User: The target is a SiaC family regulatory phosphoprotein domain-containing protein from Bacteroidota.

Target sequence: MSKFLLLESKNSPRICFDPNNNDFEISGRSFPENAERFYEGALDWINNYTAESDSKIEVNFMLQYVSSSSVICVLQILKAFEDLKGRGGDVSIHWKHQSDDEDILATGEDLASLTNLDFEYSTF

Starting nanobody, numbered sequentially: QVQLVETGGGLVQPGGSLRLSCTASGFISDTDVMTWYRQAPGKQRELVAVINDDGDFINYTDSVRGRFTISRDNTKNMVYLQMNSLKPEDTAVYYCNVFGRTSWGQGTQVTVSS

Folding the sequences together gives this model.
């Protein structure tokens, strides 16, 4: 399946889903004017993706800012990866936060509590 | 800074119901994603429920799904948690907050005991 790539912009994060290089990342600042429209393509990609047997997918979130509307879309992204795990994928989440950003860490912990995905946390 | 005030807690028997309310001292933005959390003695805070700005996206943790209902009334600047079929493990201080925010109000105590 072809990779999904959106480049970082002023208001929107970089999104890369590249199964051939095992590179799954959402990074930057997320406050697009229409978060649902912005994340729609990423959601569609995950929903159509079929994981290879024995492959492990680690989805890296490296966000410096997340608006309220973006956080709902991120939860939908996580739910889509949870569904992928239910279809036989081996999926885990690596939630990264700046060391002095307690709100991004708390956001990751809250999102994790709404899913059955395994979260690992680190700083950047 | 918005101060959030939780009310409606109390003592109830197992199987009973309570309705919690959350009001802002000042203003809750109708674009904010609102949450309910709970913390039992000696336990970490856990998220219970989340609701988006217009109420068309709602989610719950598995332990409360089907028993609790989150709602909001943006005309009154209120968020609610209807708790049905209460169990002793629901005993906790309940807090409302904006999703991902790390400052907390006083909360409201819910005690489920025979």
């Amino acid at each position: 399946m072809s990779k999904f790539l959106l480049l970082e912009s002023k208001n929107s994060p970089r999104i890369c889903f590249d199964p051939n290089n095992n590179d799954f990342e959402i990074s930057g600042r997320s406050f697009p004017e229409n978060a649902e429209r912005f994340y729609e393509g990423a959601l569609d990609w995950i929903n159509n993706y079929t994981a290879e047997s024995d492959s492990k997918i680690e989805v890296n979130f490296m966000l410096q800012y997340v608006s309220s509307s973006s956080v709902i879309c991120v939860l939908q992204i996580l739910k889509a990866f949870e569904d992928l795990k239910g279809r036989g994928g081996d999926v885990s989440i690596h939630w990264k936060h700046q060391s002095d950003d307690e709100d991004i860490l708390a956001t990751g912990e809250d999102l994790a509590s709404l899913t059955n995905l395994d979260f690992e946390y680190s700083t950047f | 800074q918005v101060q959030l005030v939780e009310t409606g807690g109390g003592l109830v028997q197992p199987g009973g119901s309570l309705r919690l309310s959350c009001t802002a001292s000042g203003f809750i933005s109708d674009t904010d994603v609102m949450t309910w959390y709970r913390q039992a003695p000696g336990k970490q805070r856990e998220l219970v429920a989340v609701i988006n700005d217009d109420g068309d996206f709602i989610n719950y943790t598995d332990s409360v799904r089907g028993r609790f209902t989150i709602s909001r009334d943006n005309t009154k600047n209120m968020v609610y948690l209807q708790m049905n079929s209460l169990k002793p493990e629901d005993t906790a201080v309940y807090y409302c907050n904006v999703f991902g925010r790390t400052s907390w109000g006083q909360g409201t105590q819910v005690t489920v005991s025979s």

Expert: Every structure and binding outcome here is a computed prediction, with no experimental measurement behind it.

User: Is the nanobody's F57Y variant predicted to bind the target more strongly?

Expert: No, it appears comparable. Phe57, in CDR2, lies against the target's Ile72 and Leu75, and tyrosine does the same. The added hydroxyl finds no hydrogen-bond partner, and the starting design remains the template for further mutations.

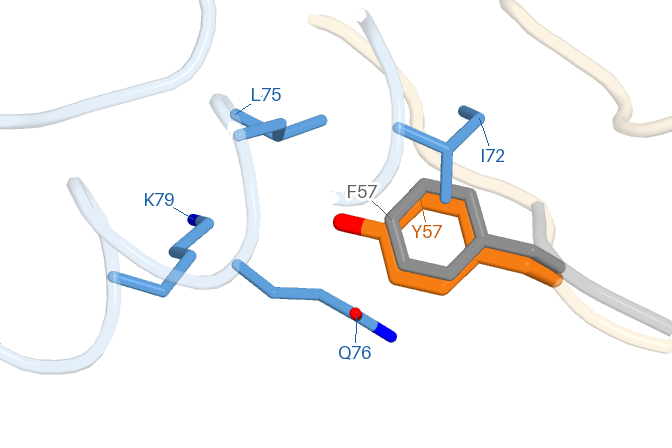
F57Y beside the target's Ile72 and Leu75, with the old side chain gray, the new one orange and target residues blue. In every panel, a dashed line is a polar contact in that particular model; the text goes by what most predictions agree on, which may be fewer bonds.

User: Does F99Y represent a predicted improvement in binding?

Expert: No, it is neither better nor worse. Phe99, in CDR3, touches the target's Val71, Thr107, Asp110 and Leu111. Tyrosine adds hydrogen bonds to Thr107 and Asp110 but gives up Leu111, while the binder's Thr102 loses the target's Glu102 and Asp103. The gains and losses may cancel, and Phe99 stays.

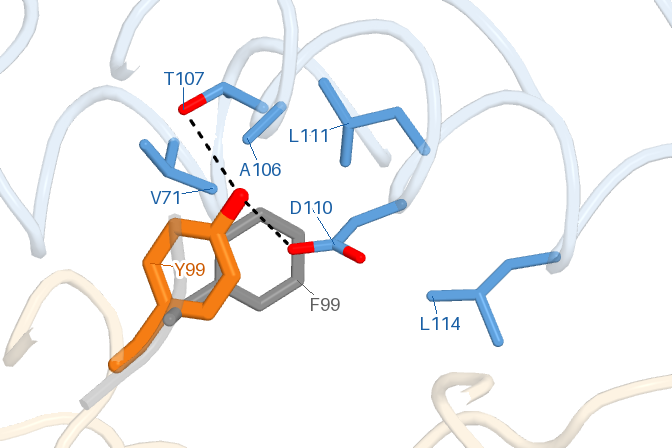
F99Y among the target's Val71, Thr107, Asp110 and Leu111.

User: Is V33Y expected to lose affinity?

Expert: Yes, predicted affinity is lost. Val33, in CDR1, nestles against the target's Ser68, Val71 and Ile72. With tyrosine, the complex cannot be modelled reliably. A large, rigid ring may not fit this close to the target's helix.

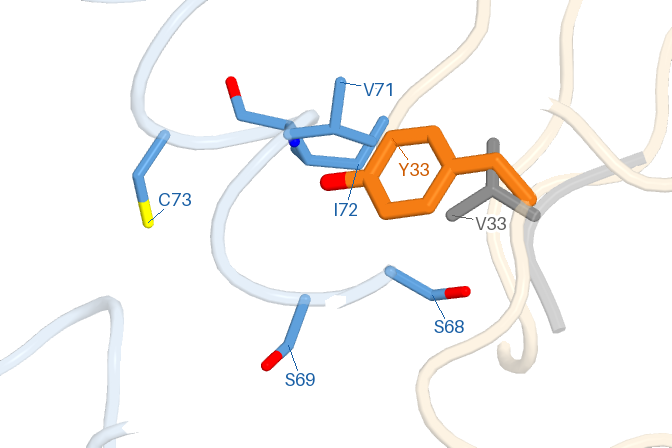
V33Y laid onto the earlier design's pose, near the target's Ser68, Val71 and Ile72.

User: Is N59F modelled as a worse binder than the template?

Expert: No, it is predicted to be better. Asn59, in CDR2, only grazes the target's Lys79 and Leu114. Phenylalanine settles against Leu114, which the binder's Phe99 now reaches too, although Val33 slips off the target's Val71. Covering an exposed leucine with nonpolar rings plausibly explains the gain. This variant becomes the template.

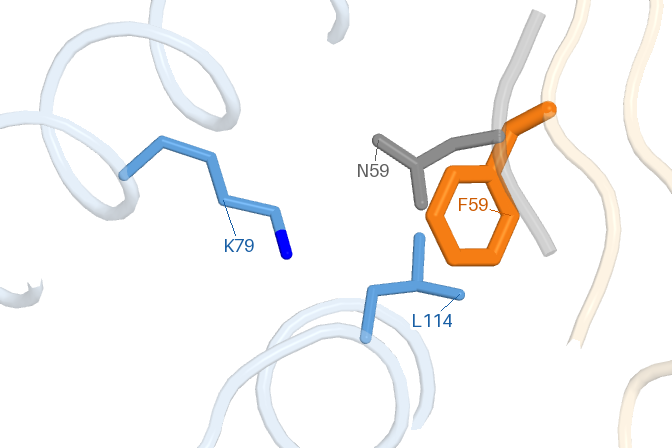
N59F with the target's Lys79 and Leu114.

User: Does predicted binding get worse or better with T102N?

Expert: Worse, most likely. The binder's Thr102, in CDR3, rests against the target's Glu102, whereas asparagine holds no lasting contact. The nanobody shifts: its Val50 and Asn52 gain contacts around the target's Ser68, Ser69 and Ile72, while its Asp32, Val33 and Leu47 each lose a partner. Being polar is apparently not enough here.

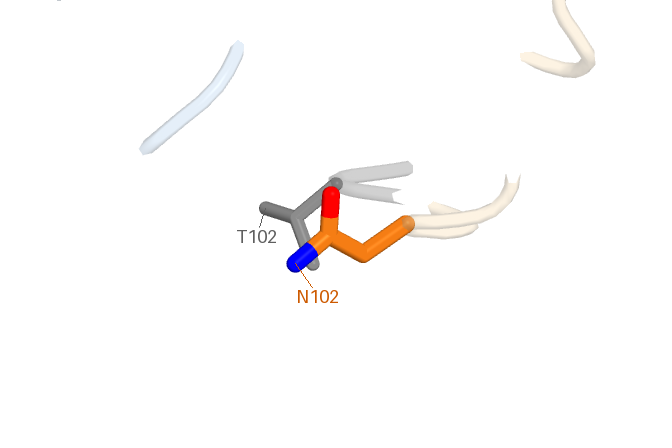
T102N with the old binder laid onto the new pose, and no target residue near enough to draw.

User: Is T102G predicted to bind more strongly?

Expert: No, it appears to bind more weakly. Removing the side chain also loses the target's Glu102 and moves the nanobody, and framework Tyr37 loses its hydrogen bond to the target's Asp110. Together, these two steps suggest that threonine helps hold CDR3 in place, and the template keeps it.

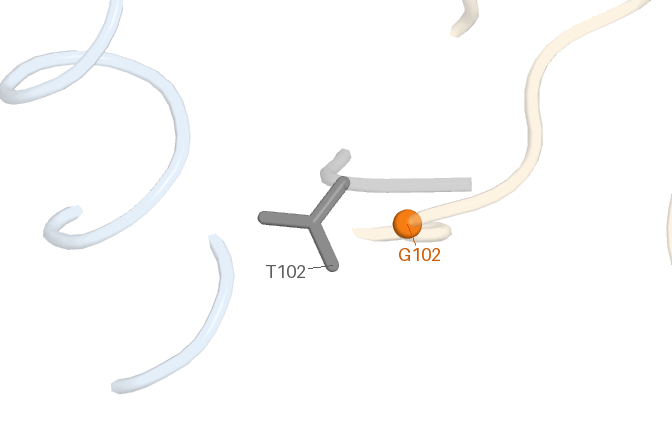
T102G with the old binder laid onto the new pose, and no target residue within drawing range.

User: With Phe59 in the template, is F99Y a predicted improvement?

Expert: No, it is a large regression. Phe99 now touches the target's Val71, Asp110, Leu111 and Leu114, and the tyrosine variant yields no dependable pose. The same mutation was neutral earlier, so context matters. Perhaps the ring's more nonpolar setting leaves no place for a hydroxyl.

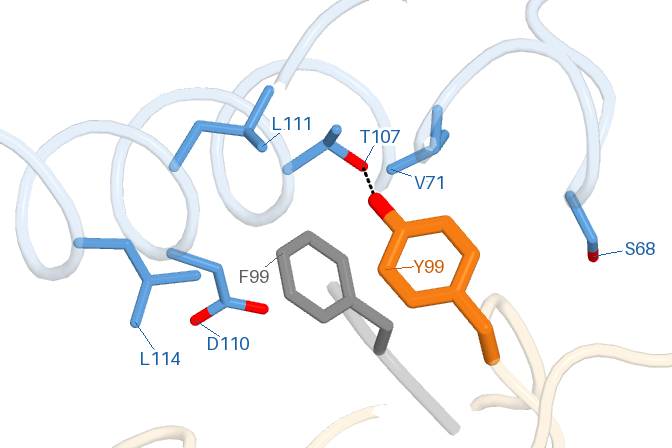
F99Y near the target's Val71, Asp110, Leu111 and Leu114.

User: Does V33R lose affinity in the predictions?

Expert: Yes, a great deal. In this template, Val33 touches the target's Ser68 and Ile72, and with arginine the placement of the nanobody becomes uncertain. A long, positively charged side chain is probably costly to bury against isoleucine with no acid to pair with.

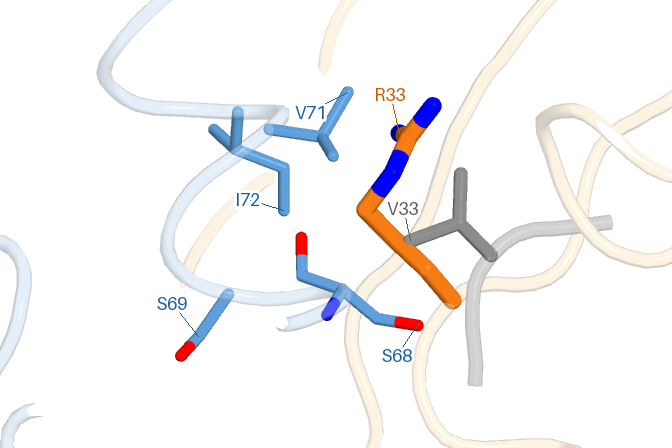
V33R near the target's Ser68, Val71 and Ile72.

User: Is G100T expected to bind worse than the template?

Expert: Yes, it is worse in the predictions. Gly100, in CDR3, hydrogen-bonds through its backbone to the target's Asp110. Threonine touches the target's Val71 instead, and neighboring Phe99 loses the target's Leu114. Glycine may allow a backbone shape or a close approach that a branched residue cannot, so it stays.

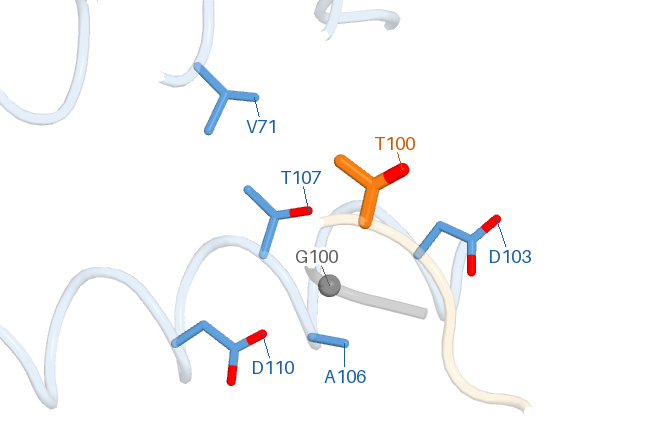
G100T with the target's Val71, Thr107 and Asp110.

User: Is binding predicted to get worse or better with V33H?

Expert: Much worse, most likely. Valine's contacts with the target's Ser68 and Ile72 give way to a complex with no trustworthy arrangement. Histidine is smaller than tyrosine, but it is still a rigid, polar ring, which seems to suit this site poorly.

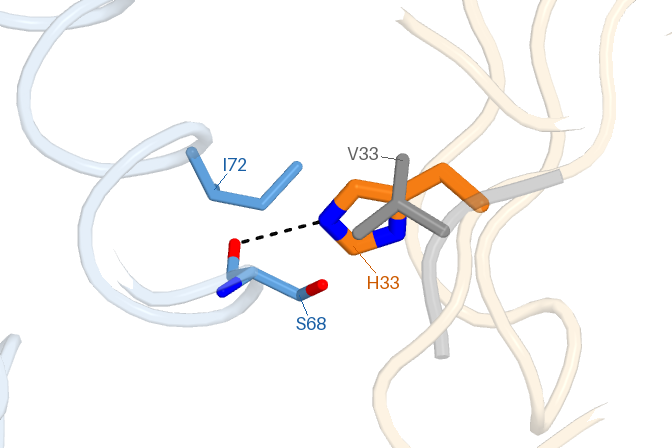
V33H beside the target's Ser68 and Ile72.

User: Is D32F predicted to bind more strongly?

Expert: No, it appears comparable. Asp32, in CDR1, sits against the target's Ser68, which phenylalanine only brushes. The binder's Val33 and Asn52 pick up the target's Val71 and Ile72, respectively, but the ring itself finds little to cover.

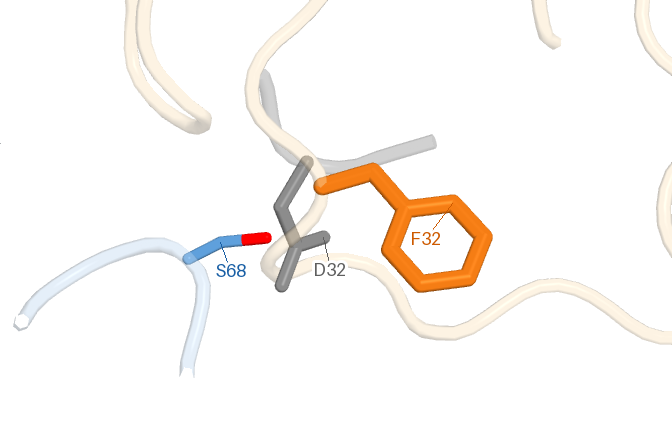
D32F next to the target's Ser68.

User: Would D32Y be a predicted improvement?

Expert: No, it is neither better nor worse. Tyrosine also just skims the target's Ser68, although the backbone of the binder's Thr31 now hydrogen-bonds to that serine and Asn52 reaches the target's Ile72. Position 32 seems to tolerate rings without benefiting from them, and Asp32 remains.

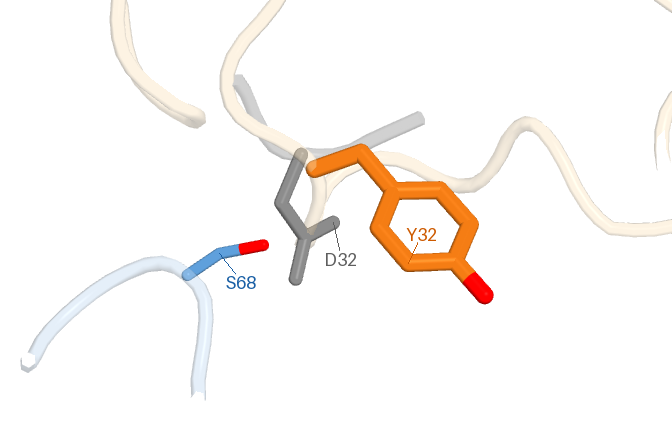
D32Y next to the target's Ser68.

User: Is T102S expected to lose affinity?

Expert: No, it gains predicted affinity. Serine keeps threonine's contact with the target's Glu102 and adds side-chain and backbone hydrogen bonds to the target's Asp103. Dropping the methyl group may let the hydroxyl approach the acid more easily, and a need for that hydroxyl would also fit the asparagine and glycine results. Ser102 joins Phe59 in the template.

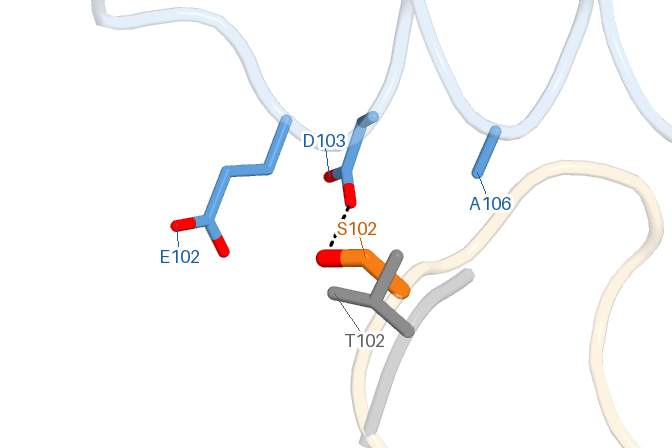
T102S with the target's Glu102, Asp103 and Ala106.

User: Is S29D modelled as worse than the template?

Expert: No, its predicted binding is equivalent. Neither serine nor aspartate at this CDR1 position keeps in touch with the target, so the added charge probably faces solvent. The template is unchanged.

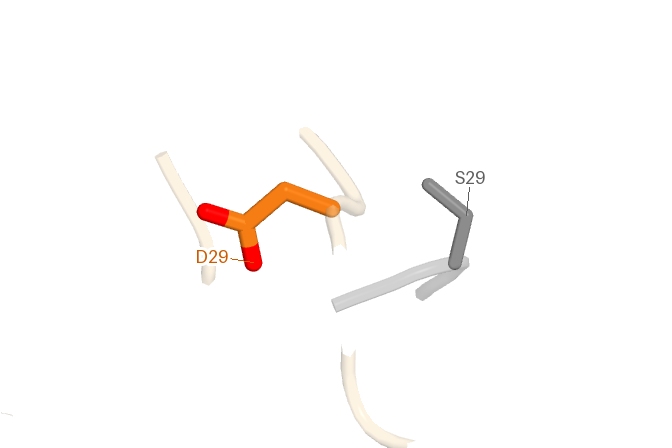
S29D with the old binder laid onto the new pose, and no target residue close enough to show.

User: Does predicted binding get worse or better with V33M?

Expert: Better, most likely. Valine touches the target's Ser68 and Ile72, while methionine touches only Ile72. The binder's Asp32 now hydrogen-bonds to Ser68, its Leu47 trades the target's Asp110 for Ser113, and its Phe57 leaves Ile72. The contacts alone don't settle the reason, but a flexible, uncharged chain may mold to isoleucine in a way that rings and arginine cannot. Met33 enters the template.

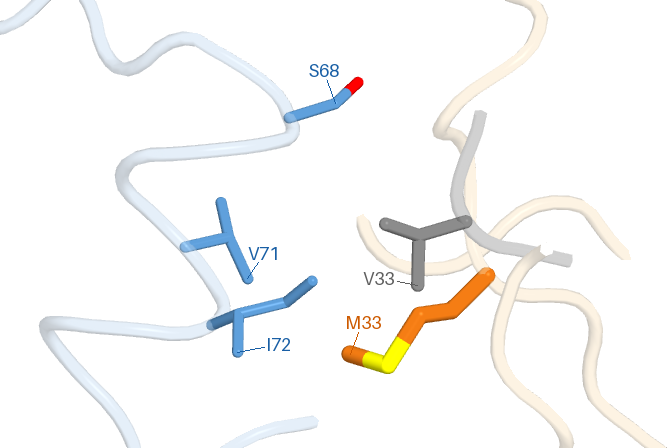
V33M against the target's Ser68, Val71 and Ile72.

User: Is M33E predicted to bind more strongly?

Expert: No, it appears to bind far more weakly. Glutamate keeps methionine's contact with the target's Ile72 and even adds a hydrogen bond to the target's Ser68. The likely cost is stripping water from a charge beside a nonpolar surface, which that bond may not repay. Met33 stays.

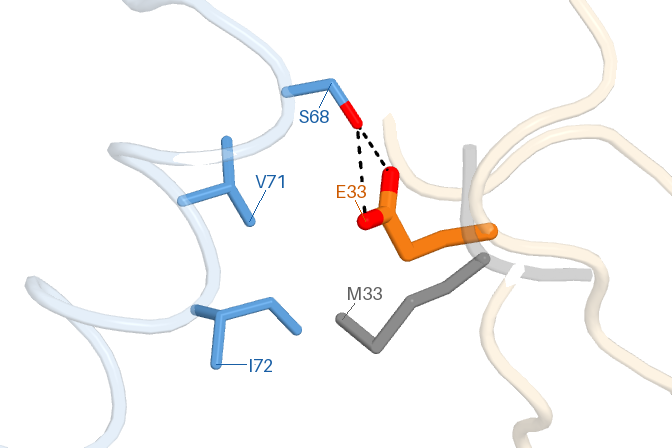
M33E against the target's Ser68, Val71 and Ile72.

User: Does G55F improve modelled binding?

Expert: No, it is neither better nor worse. Gly55, in CDR2, has no lasting contact, whereas phenylalanine reaches the target's Glu36 and Ile72. The binder's Leu47 also moves from the target's Ser113 back to Asp110. The contacts don't explain why the extra coverage brings no gain, and the mutation is not kept.

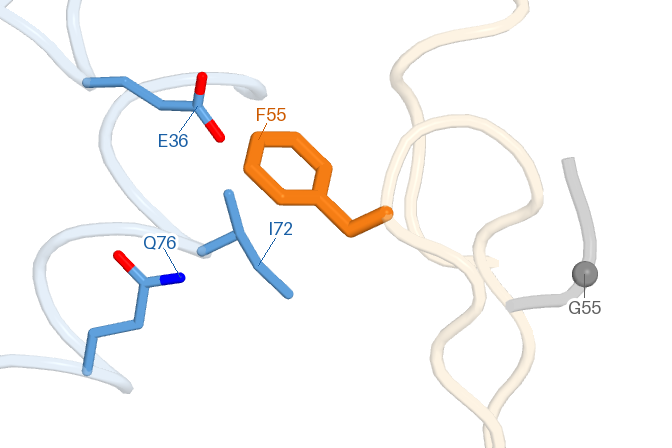
G55F with the old binder laid onto the new pose, near the target's Glu36, Ile72 and Gln76.

User: On the current template, is F57Y expected to lose affinity?

Expert: No, predicted affinity is preserved. Both rings lie against the target's Leu75. As in the first step, the hydroxyl appears to make no difference, and Phe57 is retained.

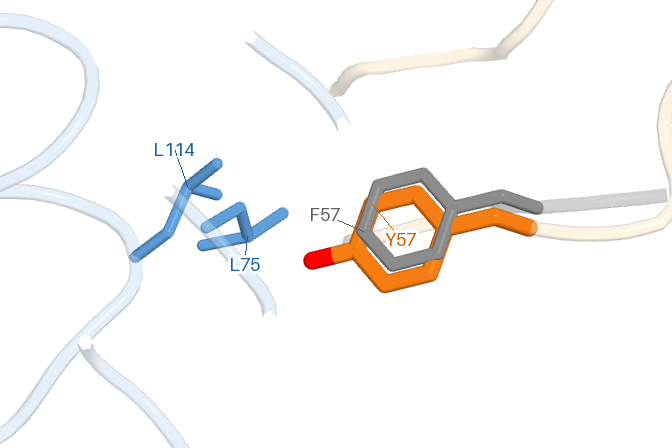
F57Y with the target's Leu75 and Leu114.

User: Is F59E predicted to bind worse than the template?

Expert: Yes, it is worse. Phe59 covers the target's Leu114, while glutamate makes only glancing contact with the target's Leu75, Lys79 and Leu114, forming no salt bridge with the lysine. The binder's Asp32 also loses its hydrogen bond to the target's Ser68. Like the original asparagine, glutamate seems too polar for this spot, so Phe59 stays.

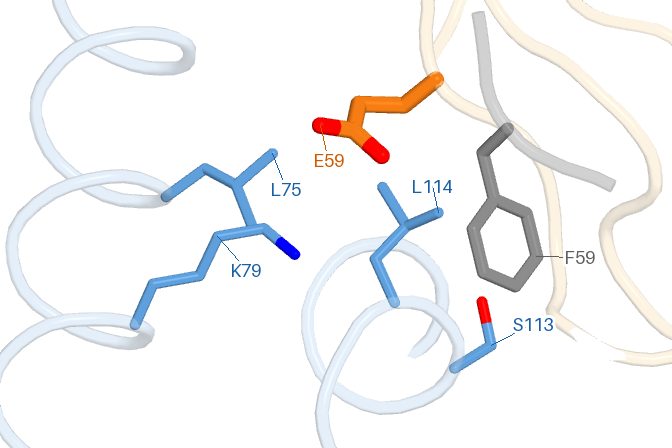
F59E near the target's Leu75, Lys79 and Leu114.

User: Which design comes out best overall?

Expert: The one carrying N59F, T102S and V33M. It is predicted to bind far better than the starting nanobody, with moderate confidence in the modelled interface.

Final sequence: QVQLVETGGGLVQPGGSLRLSCTASGFISDTDMMTWYRQAPGKQRELVAVINDDGDFIFYTDSVRGRFTISRDNTKNMVYLQMNSLKPEDTAVYYCNVFGRSSWGQGTQVTVSS

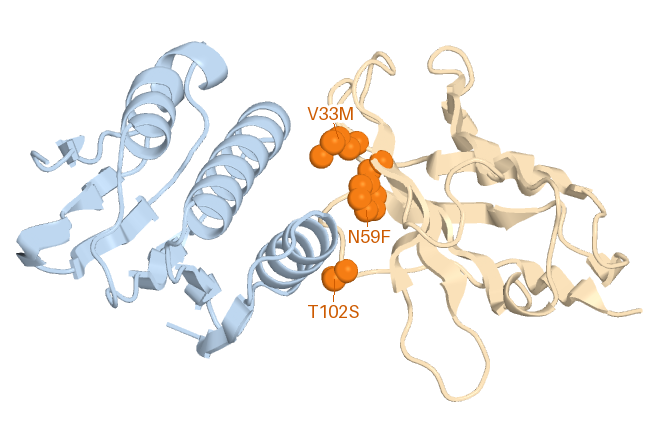
The whole final complex, with the target pale blue, the binder pale orange and the side chains that differ from the start as orange spheres.

User: What does this target want from a binder?

Expert: The predictions favor nonpolar side chains over the hydrophobic face of its helices. The binder's Met33 covers the target's Ile72, Phe57 covers Leu75, and Phe59 and Leu47 meet Leu114, while Phe99 spans Val71, Leu111 and Leu114. Position 33 does best with a flexible, nonpolar chain, and positions 59 and 99 with phenylalanine. Position 57 accepts tyrosine equally well.

At the target's acidic residues, they favor well-placed hydrogen-bond donors: the binder's Tyr37 and Gly100 backbone for Asp110, and the small hydroxyl and backbone of Ser102 for Asp103.

They argue against rings or charges at binder position 33, glutamate at 59, tyrosine at 99 once Phe59 is present, threonine at 100, and asparagine or glycine at 102. Rings at 32 or 55 and aspartate at 29 bring no predicted benefit. Added contacts alone are a poor guide, and the predictions favor side chains whose size and polarity match the surface they cover.